# Side-chain replacements in a minibinder against primosomal replication protein N

The target was primosomal replication protein N from Sutterellaceae: MTETTKACGINTLAISGVVVEARELRYTPGGIPVWEGRLHHTAEVFEAGAVRKLEFDFPAIAFAEAALALAKTATGKAIQIKGFLSPRSVKTQRLVVHITEFKN

The starting design was a minibinder of 70 residues: SSSDEDYDGFSPAQLMIHLKASARMAVRSNGGEMKTSQFVRLARKSGLAEKVVRQLAAAFREVYGDDDDG

Predicted complex (target, then binder):
Amino acid sequence: MTETTKACGINTLAISGVVVEARELRYTPGGIPVWEGRLHHTAEVFEAGAVRKLEFDFPAIAFAEAALALAKTATGKAIQIKGFLSPRSVKTQRLVVHITEFKN
Amino acid sequence: SSSDEDYDGFSPAQLMIHLKASARMAVRSNGGEMKTSQFVRLARKSGLAEKVVRQLAAAFREVYGDDDDG
Repeated sequence: MTETTKACGINTLAISGVVVEARELRYTPGGIPVWEGRLHHTAEVFEAGAVRKLEFDFPAIAFAEAALALAKTATGKAIQIKGFLSPRSVKTQRLVVHITEFKN
Repeated sequence: SSSDEDYDGFSPAQLMIHLKASARMAVRSNGGEMKTSQFVRLARKSGLAEKVVRQLAAAFREVYGDDDDG
């Protein structure tokens, strides 16, 4: 890095899930729609020479056009998402998935 | 407690980060190149309020610059 430090680390993920809970849309004071929900993930992954079965829920949040689209997505439907991880707030290490793109 | 940021849950700087991410995703989905007017049209078609569309357009210009010649 030069004399200016850039915050350019890699923070992208792709994961699938089924929407199991969704809050009613809310809006920032500036009018930006916010979707919050929970997804249920299942997968088989290869790790250290073995197949491991994964099953867990994770919280997710989306903004703007993604939030509007997710609000129309039926619970129980499988979706594939792309996004990044962020703490829920500056005071916690609990992570939430920020959805920037999804498809059915 | 009751700080100024409690009421929106997201500061303007945090929201700008998300709006910039949305702009970058739209450009990638459009083959890596998109004019501001194209992005604005998509935002309007999504049903977003005009003040949100303006914020998205501002985020787009911060990432990709003005496209005065086009």

The site lay largely on the target's strands, which presented nonpolar side chains (Ile32, Pro33, Ile61, Phe63, Phe84) alongside polar ones (Ser86, His98, Thr100, Glu101). A helical segment bearing Glu65, Ala66 and Leu68 and several loop residues also contributed.

All structures and binding outcomes were computed, and none was tested by experiment. Each design was made from, and compared with, the best one so far, called the parent sequence.

## 1. p.Leu48Phe and p.Val52Trp

Binder Leu48, in a loop, rested against target Pro33, Ala64, Glu65 and Leu68, while Val52, in helix 3, touched target Gly31 and Ile32. With both replaced by aromatic residues, the design underperformed in silico. No reliable pose was obtained. The added bulk may have crowded the interface, but neither replacement could be blamed individually.

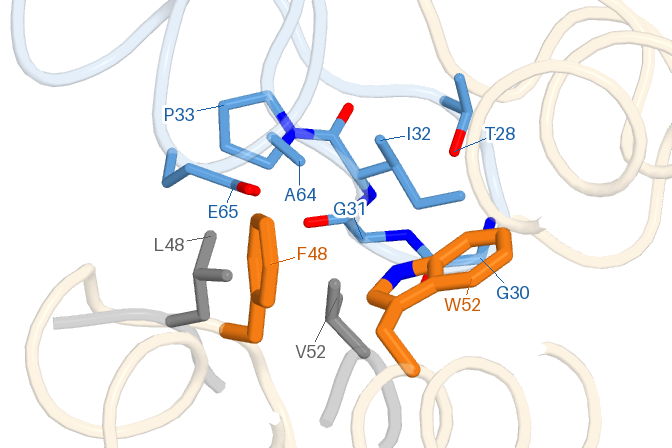
Replacements p.Leu48Phe and p.Val52Trp laid onto the parent pose, with old side chains gray, new ones orange and target residues, including Gly31, Ile32 and Pro33, blue. Throughout, dashed lines are the polar contacts of just the one model drawn; the discussion ignores those that don't recur across predictions.

## 2. p.Leu48Pro

Proline replaced the binder leucine that lay against target Pro33, Ala64, Glu65 and Leu68. Predicted binding was weaker, and the binder could not be placed with confidence. Proline has a shorter reach and restricts the backbone, so it probably covered this patch poorly or distorted the loop.

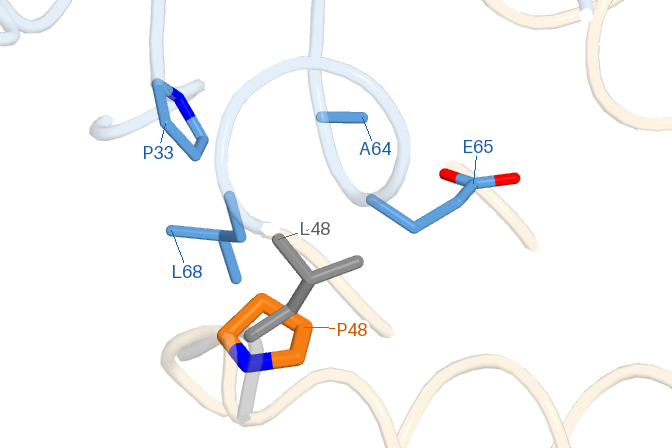
Replacement p.Leu48Pro laid onto the parent pose, beside target Pro33, Ala64, Glu65 and Leu68.

## 3. p.Phe10Gln

Binder Phe10, a loop residue packed against target Ile61 and Phe63, became glutamine. Predicted affinity fell sharply. The model gave no dependable pose, but a polar amide would be expected to suit these nonpolar partners badly, since it would shed water without gaining hydrogen bonds from their side chains.

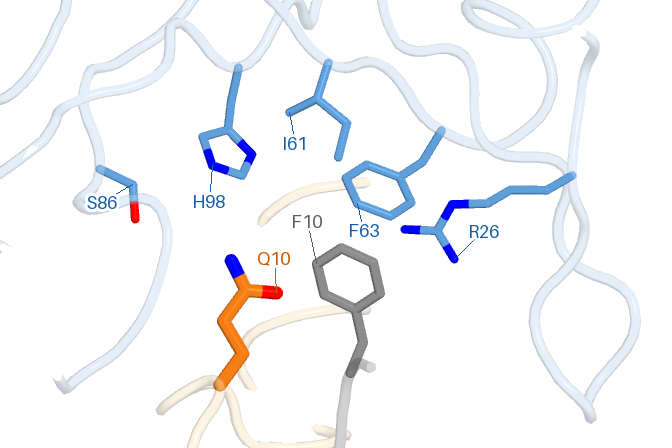
Replacement p.Phe10Gln laid onto the parent pose, near target Ile61, Phe63 and His98.

## 4. p.Phe10Leu

Leucine replaced the same binder ring that met target Ile61 and Phe63. This design ranked far better and became the parent sequence.

Leu10 kept only the contact with target Phe63. Elsewhere, binder Gln14 gained packing against target Phe84 and a hydrogen bond to Ser86, and binder Ser22 met target Glu65. Binder Leu15 lost target Phe63, and binder Leu48 lost target Glu65. A smaller side chain that was still hydrophobic may have let helix 1 settle more favorably.

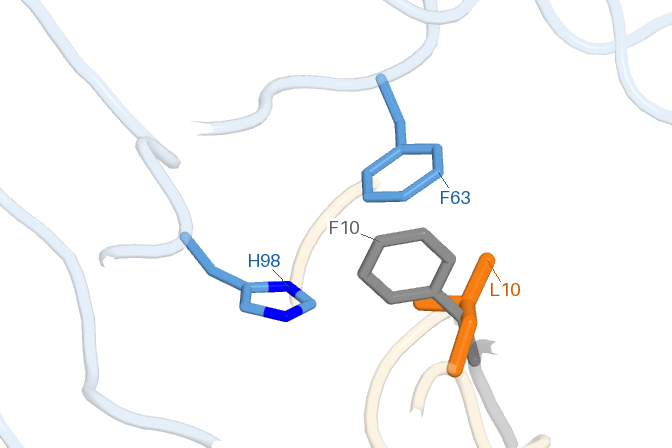
Replacement p.Phe10Leu near target Phe63 and His98, with the old binder laid onto the new pose.

## 5. p.Asp4Ser

Asp4, in the binder's N-terminal loop, had no persistent target contact and was changed to serine. Predicted binding was essentially unchanged, and the parent sequence was retained. Serine found no partner either, suggesting that the charge here mattered little.

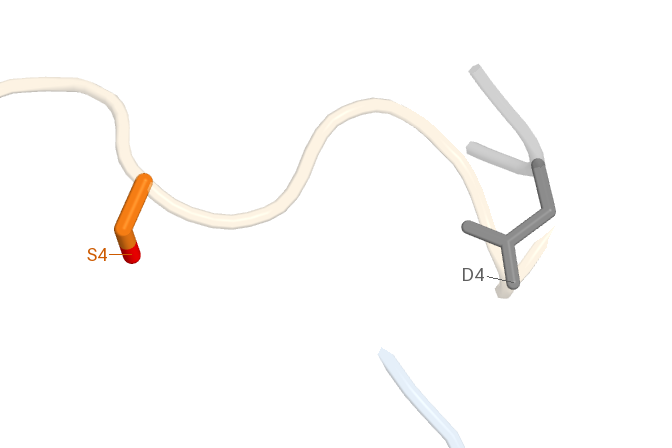
Replacement p.Asp4Ser, with the old binder laid onto the new pose and no target residue near enough to draw.

## 6. p.Glu5Asp and p.Leu48Phe

Of these two binder loop residues, Glu5 made no lasting contact, whereas Leu48 now touched target Pro33 and Leu68. The design outperformed its parent in silico, and both replacements were carried forward.

Asp5 remained unengaged, while Phe48 spanned target Pro33, Ala64, Glu65 and Leu68. Binder Ser22 stopped packing against target Glu65. Broader coverage by the ring was the likelier source of the gain, although it was not isolated. In hindsight, suspicion in design 1 fell on Trp52, with the caveat that the parent had differed.

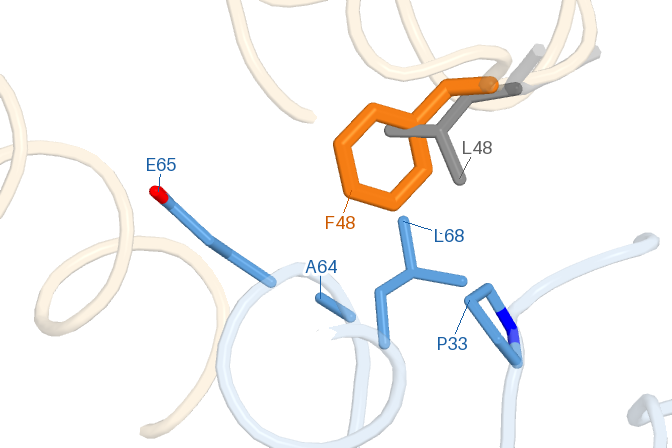
Replacement p.Leu48Phe with target Pro33, Ala64, Glu65 and Leu68.

## 7. p.Ser22Lys

Lysine replaced binder Ser22, a helix 1 residue hydrogen-bonded to the backbone of target Glu65. The design was predicted to bind far worse and yielded no trustworthy pose. A serine that reaches its partner's backbone sits close to it, so there was probably little room for a long, charged side chain.

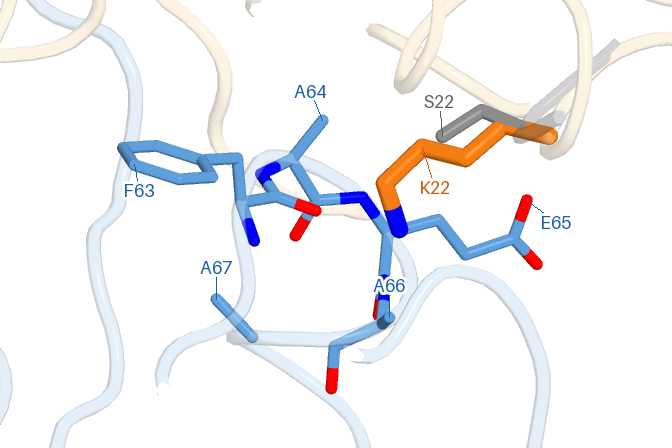
Replacement p.Ser22Lys laid onto the parent pose, beside target Phe63, Ala64, Glu65 and Ala66.

## 8. p.Ser22His

The binder serine bonded to the target's Glu65 backbone was next exchanged for histidine. Predicted affinity dropped steeply. His22 preserved that bond and packed against target Ala64 and Glu65, but binder Phe48 lost target Ala64, Glu65 and Leu68. The larger residue apparently made its own contacts at the expense of a more valuable patch nearby.

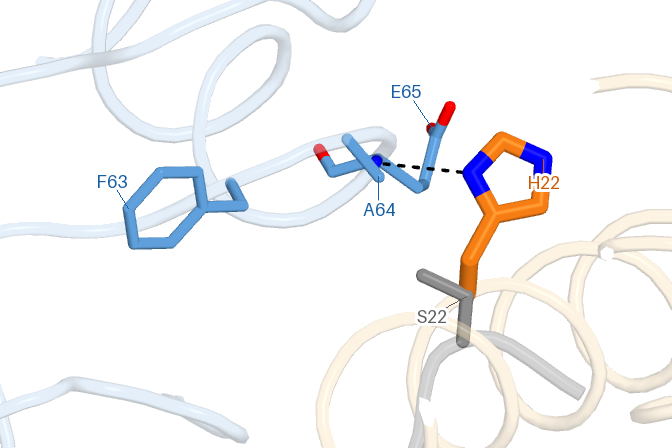
Replacement p.Ser22His with target Phe63, Ala64 and Glu65.

## 9. p.Gln14Leu and p.Leu15Ile

In the binder's helix 1, Gln14 lay against target Phe84 and hydrogen-bonded to Ser86, while its neighbor Leu15 touched target Ile32. The double replacement ranked far worse, and its pose was uncertain. Leucine could not supply the side-chain hydrogen bond, and β-branched isoleucine may have fitted the helix less well. Either or both could have been responsible.

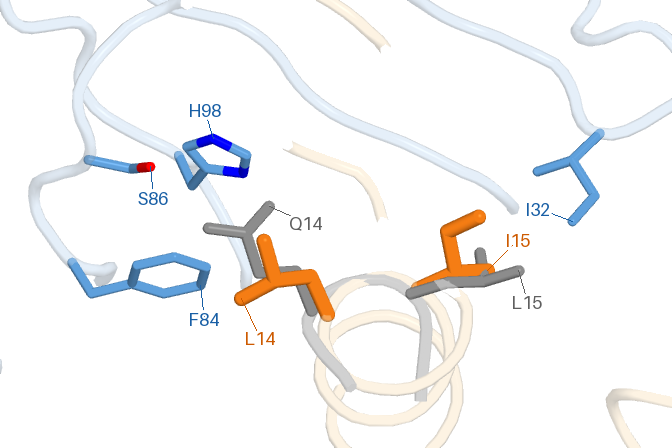
Replacements p.Gln14Leu and p.Leu15Ile laid onto the parent pose, with target Ile32, Phe84, Ser86 and His98.

## 10. p.Arg28Met

Binder Arg28, in helix 1, formed a salt bridge with target Glu101. With methionine in its place, predicted binding was weaker. Met28 held no stable contact, and binder Tyr7 lost a hydrogen bond to target Arg26. Binder Asp8 gained contacts with target Ser89 and the Val90 backbone, but these seemingly did not repay the loss of the charge pair.

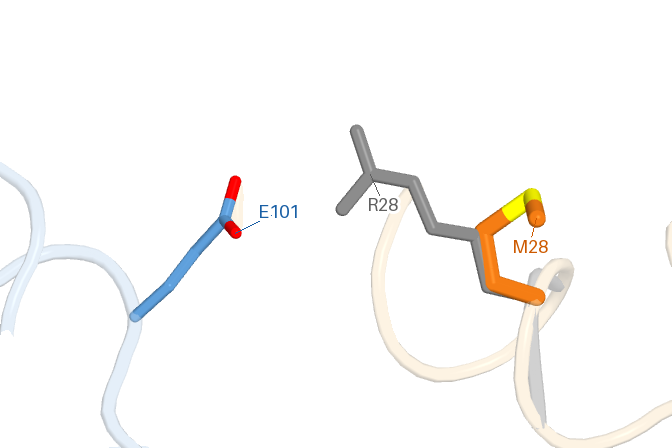
Replacement p.Arg28Met with target Glu101.

## 11. p.Asp5Ala

Alanine replaced binder Asp5, a loop residue then without a regular partner on the target. The design ranked about level with the parent sequence and was not adopted. Ala5 was equally unengaged. This indifference supported the inference that Phe48 had driven the gain in design 6.

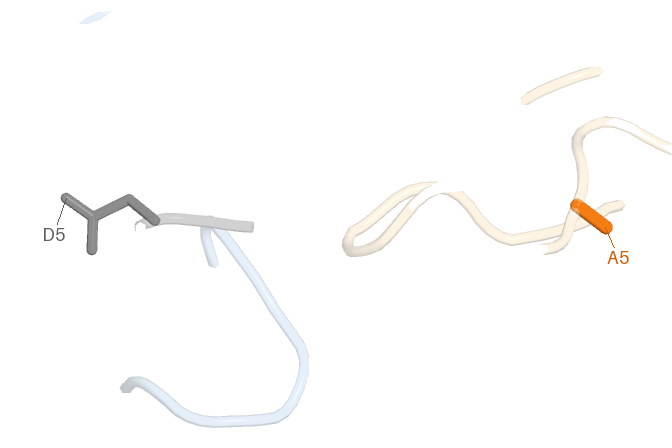
Replacement p.Asp5Ala, with the old binder laid onto the new pose and no target residue within drawing range.

## 12. p.Gln14Met and p.Gln55Phe

Two binder glutamines were replaced: Gln14, which engaged target Phe84 and Ser86, and Gln55 in helix 3, which only grazed target Ile32. The design underperformed by a wide margin in silico, with no convincing pose. Methionine resembles glutamine in size but lacks its amide, so loss of the Ser86 bond was a plausible cause. A penalty from the new ring at position 55 could not be excluded.

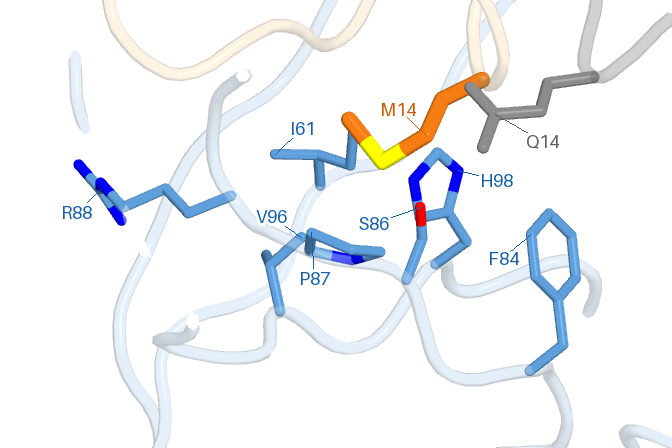
Replacement p.Gln14Met with target residues including Phe84, Ser86 and His98.

## 13. p.Gln14Glu and p.Ser46Lys

Binder Gln14, the partner of target Phe84 and Ser86, became glutamate, and binder Ser46, which brushed target Leu68 from helix 2, became lysine. Predicted affinity held roughly steady, and neither replacement was kept.

Glu14 retained both the packing and the hydrogen bond, consistent with a need for a polar tip here. Binder Lys46 formed a salt bridge with target Glu65, which also gained contact with binder Met25 but lost it with Phe48. The bond from binder Tyr7 to target Arg26 disappeared too. Gains and losses may have cancelled.

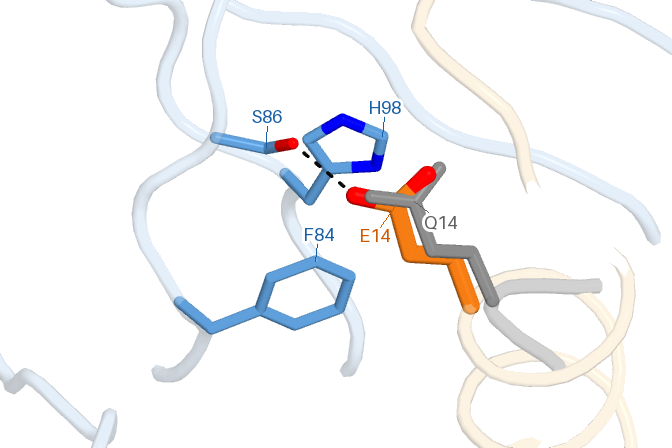
Replacement p.Gln14Glu with target Phe84, Ser86 and His98.

## 14. p.Lys51Asn

Binder Lys51, in helix 3, made only glancing contact with target Gly30. The asparagine design was predicted to bind worse. Asn51 gained a hydrogen bond to the Gly30 backbone, while binder Tyr7 lost its bond to target Arg26. These contacts did not clearly explain the result, although asparagine's low helix propensity may have contributed.

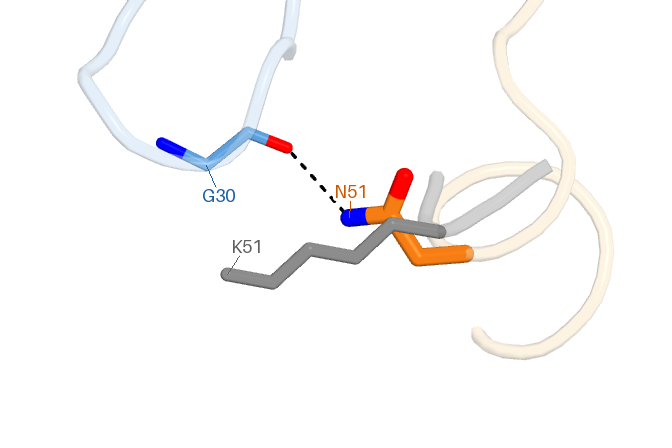
Replacement p.Lys51Asn with target Gly30.

## 15. p.Ala26Met

Methionine replaced binder Ala26, a helix 1 residue with no consistent target contact. Predicted affinity rose, and this design became the parent sequence.

Met26 packed against target Glu65, as did binder Ser22 and Met25, and the latter also reached target Ala66. The long, flexible side chain probably extended the packed surface, since even glutamate offers nonpolar methylene groups. Binder Tyr7 again lost its bond to target Arg26, so that loss alone was unlikely to explain the earlier declines.

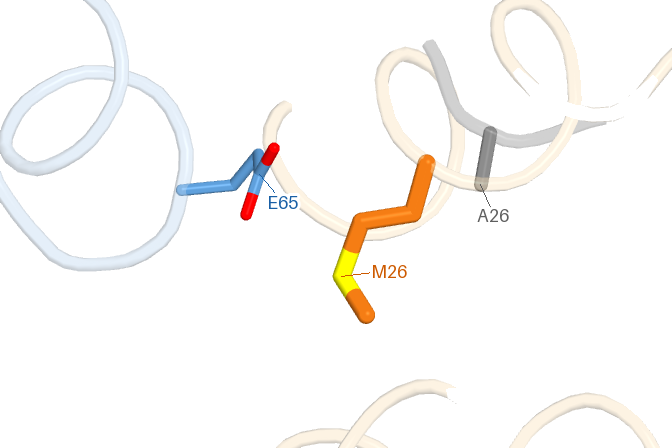
Replacement p.Ala26Met with target Glu65.

## 16. p.Asp4Gln

In the new parent, binder Asp4 lightly touched target Arg88, Ser89 and Thr92. Changing it to glutamine left predicted binding much the same, so aspartate stayed. Gln4 made no sustained contact, again suggesting that this loop position contributed little.

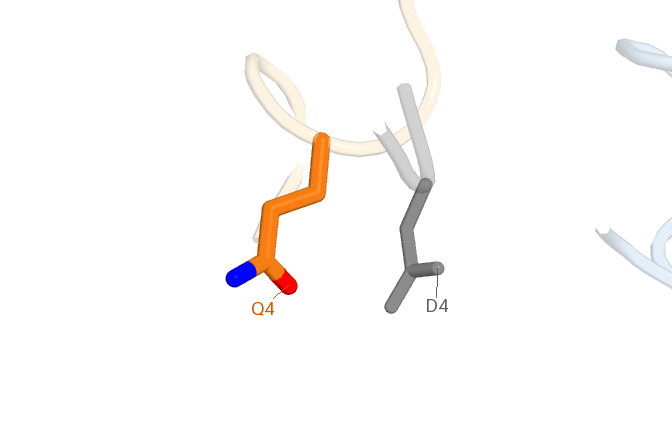
Replacement p.Asp4Gln, with no target residue close enough to be drawn.

## 17. p.Met26Asn and p.Val52Tyr

Binder Met26 lay against target Glu65, and binder Val52 against target Gly31 and Ile32. With asparagine and tyrosine in their respective places, predicted binding was far weaker and no reliable pose emerged. Asparagine may have given up the methionine's packing, and tyrosine may have been too large, as suspected for tryptophan in design 1. The two effects could not be separated.

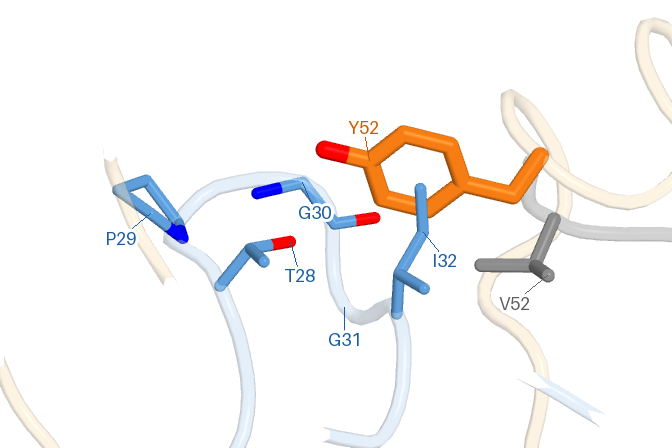
Replacement p.Val52Tyr laid onto the parent pose, near target Pro29, Gly30, Gly31 and Ile32.

## What the predictions favored

Design 15 was the best overall, with this sequence: SSSDDDYDGLSPAQLMIHLKASARMMVRSNGGEMKTSQFVRLARKSGFAEKVVRQLAAAFREVYGDDDDG

It carried p.Glu5Asp, p.Phe10Leu, p.Ala26Met and p.Leu48Phe, ranked far better than the starting design and had a confidently predicted interface.

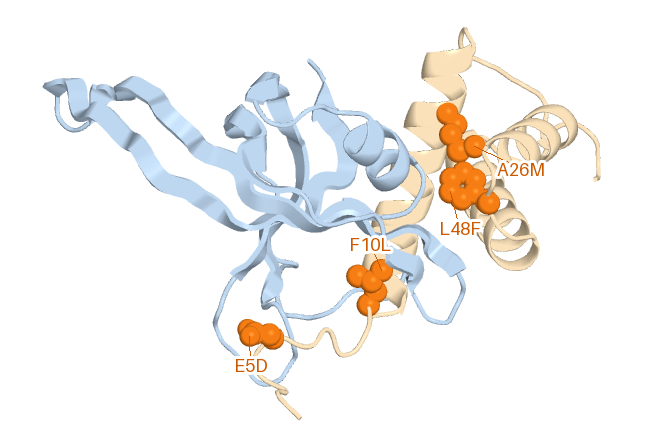
The whole final complex, with the target pale blue, the binder pale orange and side chains that differ from the start as orange spheres.

The binder's helix 1 carried much of the modelled interface. Its Gln14, Ile17 and His18 gathered around target Phe84, with His18 also touching target Phe63 and hydrogen-bonding to His98. Binder Leu15 met target Ile32, binder Ala21 met target Thr100, and binder Met25 reached target Glu65, Ala66 and Phe102. Positions 17, 18, 21 and 25 were never varied, so their preferences remained unknown. Ahead of the helix, binder Tyr7 and Asp8 engaged the target loop from Arg88 to Val90. Binder Asp5 paired with target Arg94 in the final model, although replacements at positions 4 and 5 alone had made little difference.

The predictions favored a binder with hydrophobic side chains sized to each patch: leucine at position 10 against target Phe63, methionine at 26 against target Glu65 and, probably, phenylalanine at 48 across target Pro33 and Leu68 and a compact valine at 52 beside target Gly31. Among polar residues, they favored glutamine, or perhaps glutamate, at 14 for target Ser86, a small serine at 22 for the target backbone, and arginine at 28 for target Glu101.

They disfavored a polar amide at binder position 10, bulk at 22, loss of the positive charge at 28, proline at 48 and asparagine at 51. On the weaker evidence of paired replacements, they also argued against nonpolar residues at 14 and large aromatic rings at 52. An added contact was no guarantee of stronger predicted binding, especially when it disturbed the packing around it.